The surface the binder covers on this MEDS domain-containing protein from Nitrosomonas is mostly helical, a patch of aromatic and aliphatic side chains bordered by strands and more polar loops. The binder is an 84-residue minibinder that lays its two helices across the patch. Every structure here is predicted, and every verdict on binding is computed from those structures rather than measured.

Target sequence: MITLQDVLKKPDPFNHIVQVCEDVLSQSKILTHYIKDGLVNDEAIIVIAKPGLRQAVMFELDGLDLDLQRYKNSGQIKFFDAEFLLSNLLFNRIIDKQAFHDFVTYPIQVTRSKFGKVRAFGEMVDVLWQNNQEDSALQLEDLWNDLCMNEELMLLCTYLLDSLDPNDYEKSLEHICKCHTHSIPINTLNTSSGPAMLEIFGTAWNKVMSKLTESKTFSHQMPQPRT

Starting binder: MTNEEIWEALILDAKYSQVIIIFTELKKVLKEAKEEYKGNEVLAASIQNLIQIVQMFINKIKRRKKKIRAEIKAGDKALEAEEN

Predicted complex (target, then binder):
């Protein structure tokens, strides 16, 4: 069994940022700033996103008076469809390592050799979580983490709150905590730990449920916890 | 909206109110835990991240509740118009 202290001693991937977003609008604003910051610093940008997010981001970039077509023509910005790319990686719920190399690692390496610095954005892990493919999602996160360490890649992954089960918020929160087990953001979220979050969540949840069960008013109105 | 649909929306609205109470208490417990562990940077940051996520859930549920309340109000008004 892996303890909290064991997890905190493990080296974490450099520059892997995980952000929970309430909706696509907030997601697109974060991604637009991420892209703009990269362009200002002469970095290349690789965006792996669903069509709705791509459309929203392209609209926002046009509003910033950026010549997006020029960046796309030079290859400084590349857009890929998240679900299509994922379909080439996933075979029988297993992420194929050679496919990840061919469709993700190699294009990033080529882009880095041309532009010097690369930052990436990905939604593929969130697609797997939303489809209840937890094992596949963790495999993909591990491959992303390895790539970030080996290539000094900055990676932003976002998770949408919208797709979480409204009838099982405990499981939804547990799910989000598990997503953070594979990231240490070098950002405003600093040094948080996913395993610590999961342990703290479990303890706090039990304390809340005990407290509300003792209250006559809350015990009549309390939703059923999942066991 | 039919009367049955309005009744189902009222039940969902009440369910969301209960979840808001639970998550508000969870946030309170997490804030107490953050103060308890303020000397440990990793634990404090981890608790703060949890607080932010719980607040996002609260905000989302409140918006869904506001939307449901508006739909109930519109449904009641439409039924009154049919009676007149």
């Amino acid at each position: 069994m892996i303890t909290l202290q064991d997890v905190l001693k493990k080296p974490d991937p450099f520059n892997h940022i995980v952000q929970v977003c309430e909706d696509v609008l907030s997601q697109s604003k974060i991604l637009t700033h991420y892209i703009k910051d990269g362009l200002v610093n002469d970095e290349a940008i690789i965006v792996i996103a669903k069509p709705g997010l791509r459309q929203a981001v392209m609209f926002e970039l046009d509003g910033l008076d950026l010549d997006l077509q020029r960046y796309k023509n030079s290859g400084q910005i590349k857009f890929f469809d998240a679900e299509f790319l994922l379909s080439n990686l996933l075979f029988n719920r297993i992420i194929d390592k050679q496919a990840f190399h061919d469709f993700v690692t190699y294009p990033i390496q080529v882009t880095r050799s041309k532009f010097g610095k690369v930052r990436a954005f990905g939604e593929m892990v969130d697609v797997l979580w939303q489809n209840n493919q937890e094992d596949s999602a963790l495999q993909l996160e591990d491959l992303w983490n390895d790539l970030c360490m080996n290539e000094e890649l900055m990676l932003l992954c976002t998770y949408l709150l919208d797709s979480l089960d409204p009838n099982d918020y405990e499981k939804s929160l547990e799910h989000i905590c598990k997503c953070h087990t594979h990231s240490i953001p070098i950002n405003t979220l600093n040094t948080s730990s996913g395993p610590a979050m999961l342990e703290i969540f479990g303890t706090a949840w039990n304390k809340v449920m005990s407290k509300l069960t003792e209250s006559k008013t809350f015990s009549h109105q309390m939703p059923q916890p999942r066991t | 909206m039919t009367n049955e649909e309005i009744w189902e929306a009222l039940i969902l609205d009440a369910k969301y109110s209960q979840v808001i109470i639970i998550f508000t208490e969870l946030k309170k417990v997490l804030k107490e835990a953050k103060e308890e562990y303020k000397g440990n940077e990793v634990l404090a940051a981890s608790i703060q991240n949890l607080i932010q996520i719980v607040q996002m859930f609260i905000n989302k549920i409140k918006r869904r509740k506001k939307k449901i309340r508006a739909e109930i109000k519109a449904g009641d008004k439409a039924l009154e118009a049919e009676e007149n």

On the binder's first helix, Ile22, Phe23, Leu26 and Val29 form a hydrophobic stripe against target Tyr169, Ala204, Trp205, Val208 and Leu212. On its second, Leu50, Ile53 and Phe57 cover target Leu161, Leu173, Met197 and Phe201. This design is our first reference, the best so far against which a variant is judged.

The first variant, Val42Gln, is predicted to bind about as well as the reference. The binder's valine only grazes the target loop from Thr191 to Ser193, and the glutamine is just as loosely placed near target Ile184 and Thr191. A side chain so far out on the rim probably contributes little either way. Val42 stays.

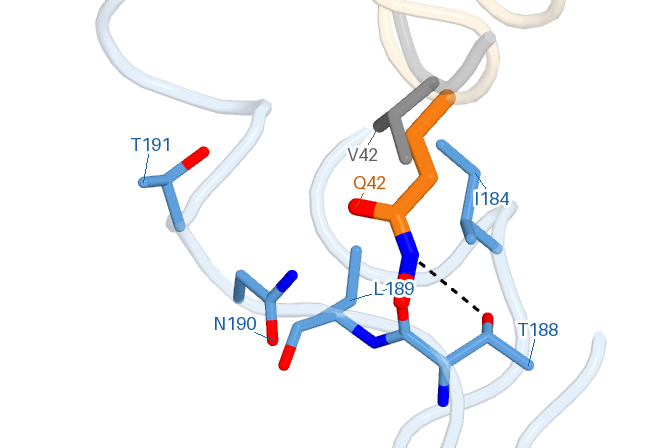
Val42Gln near target Ile184 and Thr191, with the old binder laid onto the new pose, the old side chain in gray, the new one in orange and target residues in blue. Each close-up shows one of several predicted models, with close polar atoms joined by dashes; the description keeps to bonds found in a majority of the models.

Leu26Val comes out behind in the prediction. Binder Leu26 sits in the first helix's stripe, against target Ala204, Trp205 and Val208, and with valine there the binder cannot be placed with confidence. Valine is shorter, branches close to the backbone and is less at home in a helix, so it plausibly fails to fill the same space.

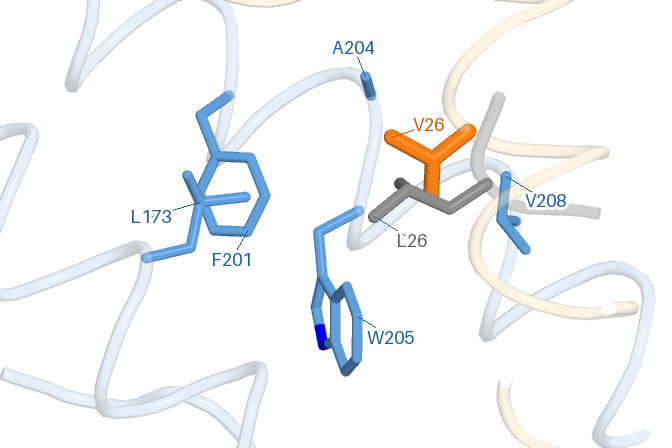
Leu26Val among target Phe201, Ala204, Trp205 and Val208.

Val19Ile + Leu50Lys + Ile53Leu is expected to be a weaker binder. In the reference, binder Val19 touches target Tyr169, Leu50 nestles among target Met197, Ile200 and Phe201, and Ile53 meets target Leu173 and Ile176. The variant has no reliable pose to inspect. A charged lysine in that oily setting is the obvious suspect, though the two conservative mutations cannot be cleared.

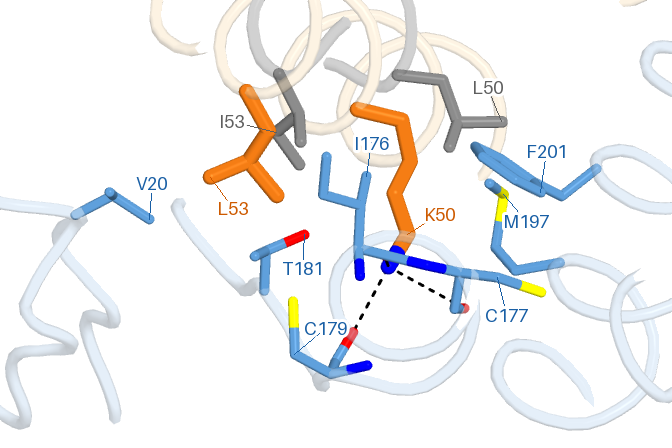
Leu50Lys and Ile53Leu with target Val20, Ile176, Met197 and Phe201.

With Ala45Gln + Asn49Gln + Arg63Tyr, all on the second helix, the prediction hardly moves. Binder positions 45 and 49 both let go of target Ser192, and Gln49 hydrogen-bonds to target His180 instead. Tyr63 gives up the arginine's salt bridge to target Glu22 and finds no lasting partner. Either those contacts are worth little, or new packing elsewhere, such as binder Leu43 on target Ala196 and Met197, offsets them. The reference is unchanged.

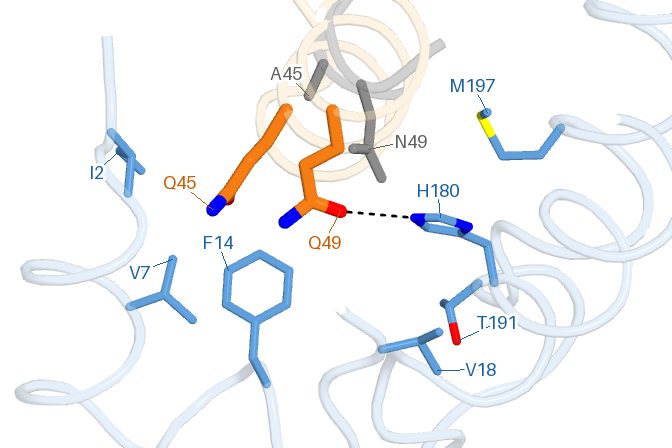
Asn49Gln and Ala45Gln with target Ile2, His180, Thr191 and Met197.

Ile21Trp + Ile47Tyr + Asn49Phe comes out level in the prediction. Binder Trp21 adds target Leu212 to the existing contact with Phe218, and Tyr47 rests on target Ile200 as the isoleucine did. Phe49 trades the hydrogen bond to target Ser192 for packing against Val18, Ile176, Ser183 and Met197. The rings fit, but binder Phe23 and Phe57 lose some packing, which may cancel any gain. None is carried forward.

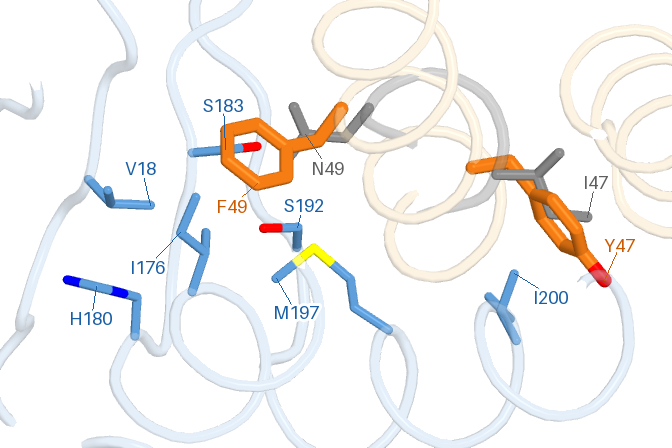
Asn49Phe and Ile47Tyr with target Val18, Ile176, Ser183, Met197 and Ile200.

Ala14Trp + Val19Arg is expected to be a far stronger binder. Binder Ala14 had no steady partner, whereas the tryptophan lies along the target's C-terminal tail from His220 to Pro223 and hydrogen-bonds to the backbone of His220 and Gln221. Where Val19 touched target Tyr169, the arginine reaches the backbone of target Pro166, leans on Asn167 and forms a salt bridge with Glu170. A broad ring suits an extended stretch of chain, and a long cationic side chain suits an acidic rim, but the credit cannot be divided between them. This variant becomes the reference.

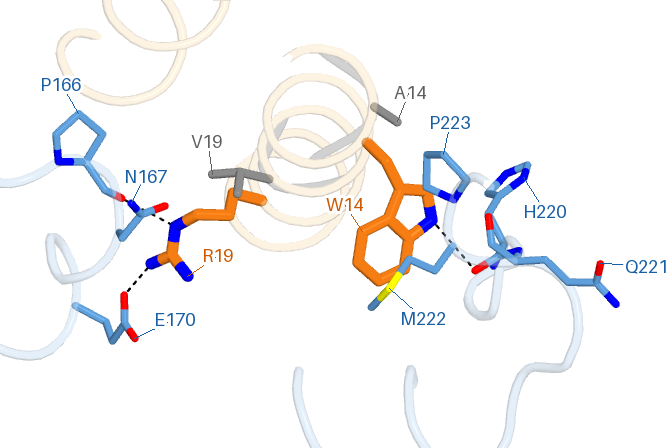
Val19Arg and Ala14Trp with target Pro166, Asn167, Glu170 and His220 through Pro223.

Arg19Asp + Phe57Asp + Arg64Val falls far behind in the prediction. The whole binder shifts. Its Asp19 loses the arginine's hold on the target and would be repelled by Glu170 there. Asp57 abandons the hydrophobic cluster of target Leu161, Tyr169 and Leu173 for Pro185, and Val64 no longer reaches target Pro166. The carboxylates probably make the original pose untenable.

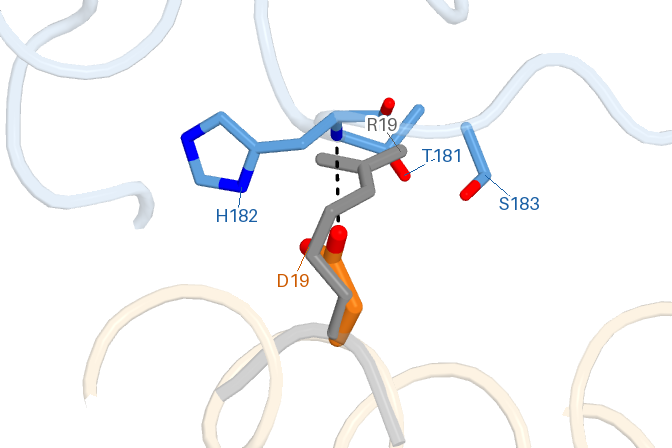
Arg19Asp near target Thr181, His182 and Ser183, with the old binder laid onto the new pose.

For Lys15Arg + Ile21Gln + Phe23Asp, the expectation is a much weaker binder. Binder position 15 has little hold on the target before or after, and Gln21 moves from target Leu212 to Thr217 and Phe218. Asp23 still touches target Tyr169 and even hydrogen-bonds to it, but it replaces an aromatic ring with a charge beside the hydrophobic stripe. The cost of stripping water from that charge may explain much of the loss.

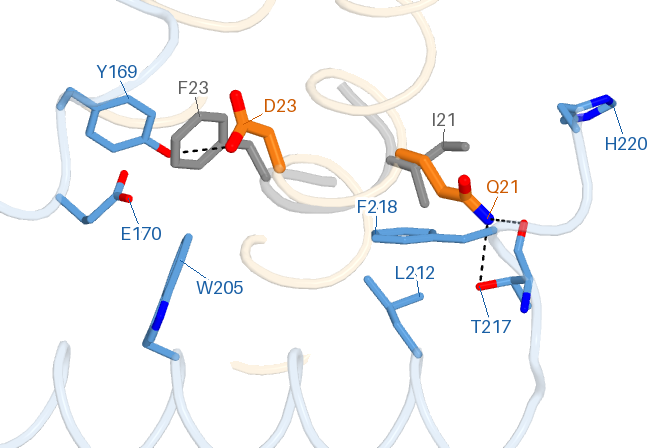
Ile21Gln and Phe23Asp with target Tyr169, Leu212, Thr217 and Phe218.

The prediction puts Asn3Asp + Gln18Val + Phe23Leu behind the reference. Binder Asp3 settles against target Arg226, and Leu23 keeps the contact with target Tyr169. Val18 stays on target Phe218 but cannot make the glutamine's hydrogen bond to its backbone. Binder Arg19, though unmutated, loses its bonds to target Pro166 and Glu170, so part of the damage may be indirect.

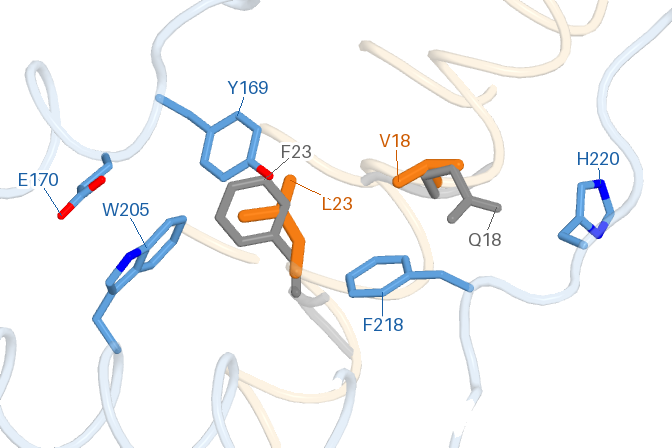
Gln18Val and Phe23Leu with target Tyr169, Glu170, Trp205 and Phe218.

Ile22Glu + Asn49Met + Leu50Val is expected to bind far more weakly. Binder Ile22 was tucked among target Trp205, Leu212 and Phe218, and the glutamate now holds a charge against Met209 and Leu212. Met49 forfeits hydrogen bonds to target Ser183 and Ser192, while the shorter Val50 keeps target Met197 but loses Leu173, Ile200 and Phe201. Disturbing the hydrophobic faces of both helices at once probably accounts for the size of the drop.

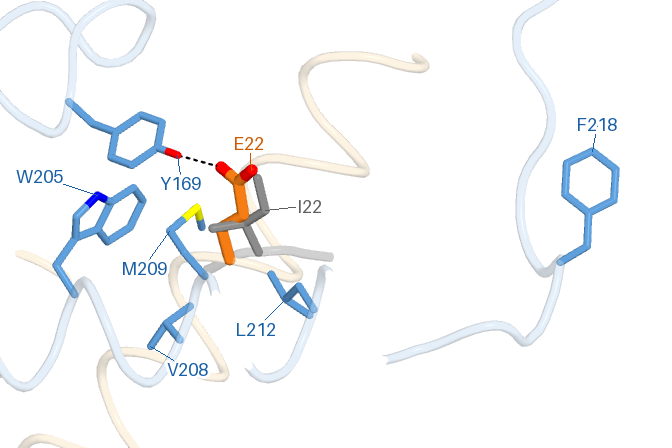
Ile22Glu among target Trp205, Met209, Leu212 and Phe218.

Leu12Gln comes out ahead in the prediction. The leucine, on the binder's first helix, had no stable contact, while the glutamine hydrogen-bonds to target Asn167. Binder Arg19 also gains a hydrogen bond to the backbone of that asparagine. This mutation stands alone, so the gain belongs to it, likely because an amide can pair with a polar loop that offers leucine nothing. Gln12 joins Trp14 and Arg19 in the reference.

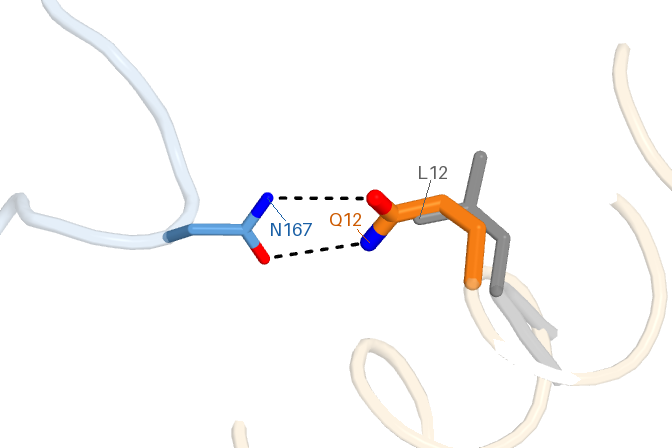
Leu12Gln beside target Asn167.

Ser46Leu + Asn49Phe gives what is expected to be a weaker binder. Binder Ser46 only skimmed the target around Ser193, and the leucine lodges against target Ile184 and Met197. Phe49 touches target Val18 but surrenders the asparagine's hydrogen bonds to Ser183 and Ser192, and binder Glu41 loses target Met1. Phe49 was tolerated earlier, with other companions and when Asn49 lacked the bond to target Ser183, so there may now be more to lose.

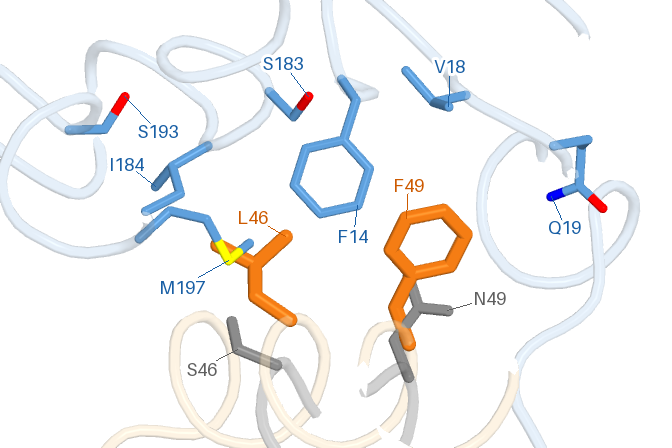
Asn49Phe and Ser46Leu with target Val18, Ser183, Ile184 and Met197.

Ala45Leu + Asn49Leu + Gln52Met trails the reference in the prediction. The original binder residues make a polar network, Ala45 through its backbone to target Ser192, Asn49 to target Ser183 and Ser192, and Gln52 to the backbone of target Ile186. Their replacements all gather on Ile2 at the target's N-terminus. That greasy contact seems a poor exchange for the hydrogen bonds.

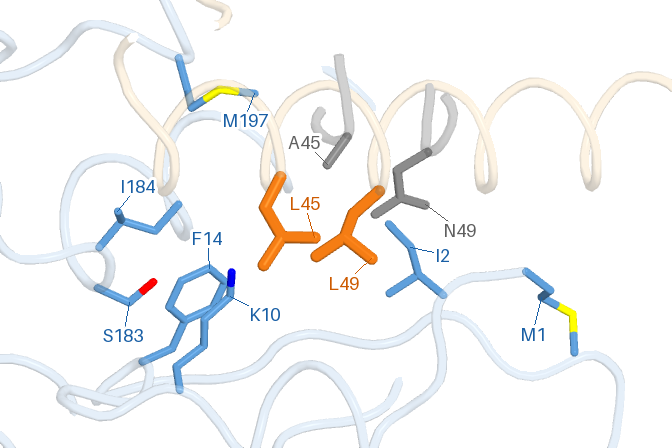
Asn49Leu and Ala45Leu with target Met1, Ile2, Ser183 and Met197.

Leu10Glu + Lys60Ala + Arg64His is expected to be a stronger binder. Binder Glu10 keeps the leucine's contact with target Pro223 and adds a salt bridge to Arg226, while binder Trp7 gains packing and a backbone hydrogen bond at target Pro223. Ala60 gives up the lysine's salt bridge to target Asp162 but touches Tyr169 as well as Leu161. His64 rests on target Pro166, as the arginine did. A better grip on the tail is a plausible cause, although no variant isolates it. All three mutations enter the reference.

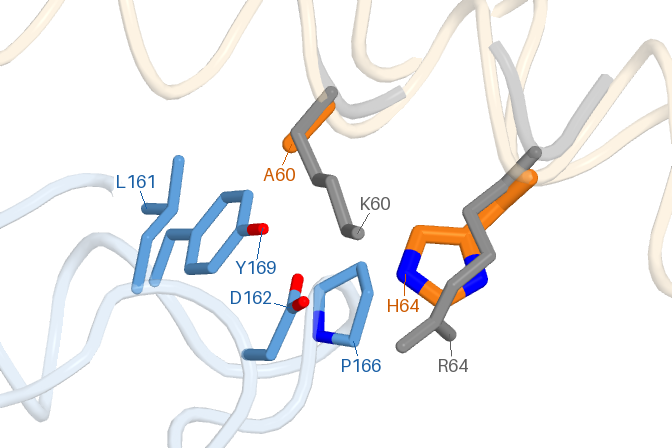
Lys60Ala and Arg64His with target Leu161, Asp162, Pro166 and Tyr169.

Trp7Lys + Gln18Lys leaves predicted binding essentially unchanged. Binder Trp7 lay along target Pro223 to Pro225, hydrogen-bonding to the backbone, and the lysine retains none of this. Lys18 sits on target Phe218 much as the glutamine did. The contacts do not explain why so visible a loss costs so little. The reference stands.

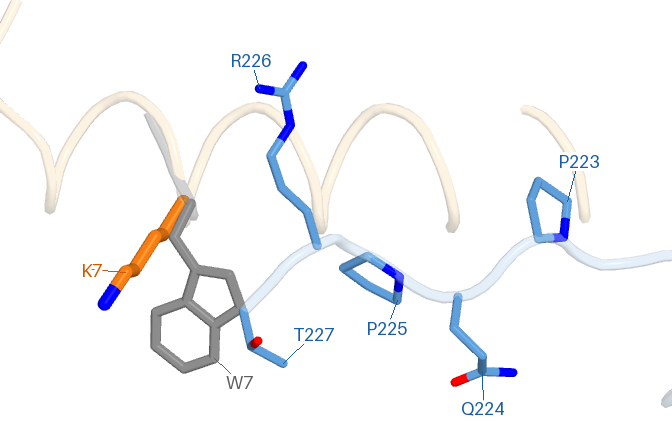
Trp7Lys beside target Pro223 through Thr227.

The best design overall therefore carries Leu10Glu + Leu12Gln + Ala14Trp + Val19Arg + Lys60Ala + Arg64His. It is expected to be a far stronger binder than the starting design, and its interface is modelled with confidence.

Final binder: MTNEEIWEAEIQDWKYSQRIIIFTELKKVLKEAKEEYKGNEVLAASIQNLIQIVQMFINAIKRHKKKIRAEIKAGDKALEAEEN

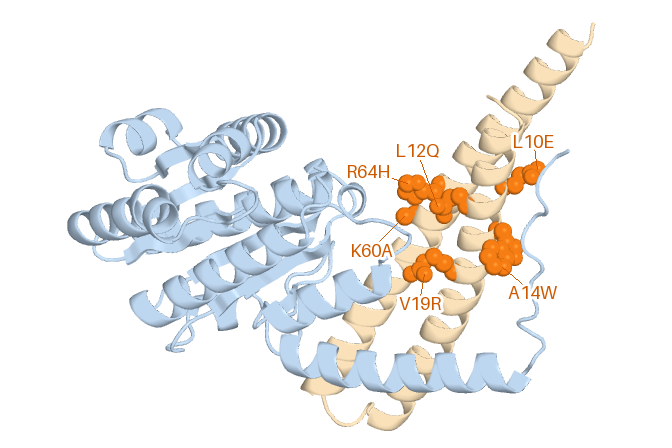
The whole final complex, with the target in pale blue, the binder in pale orange and the side chains that differ from the start as orange spheres.

What the predictions favor against this target is, first, an intact hydrophobic core. Binder Ile22, Phe23 and Leu26 cover the surface around target Tyr169 and Trp205, and binder Leu50 and Phe57 the surface around target Leu173. Every variant that shrinks one of these or gives it a charge comes out behind, though only Leu26 is tested alone.

Around that core, they favor side chains matched to the target's loops and tail. On the binder, that means a large aromatic at 14 for target His220 to Pro223, an arginine at 19 for target Glu170, an amide at 12 for target Asn167, and possibly an acid at 10 for target Arg226. Binder Asn49 and Gln52 appear best left as hydrogen-bonding residues once their network has formed, whereas positions 7, 42, 47 and 63 tolerate the substitutions tried. The things to avoid are charge or lost bulk in the core, an acid facing target Glu170, and hydrophobic bulk at the rim that displaces well-placed hydrogen bonds.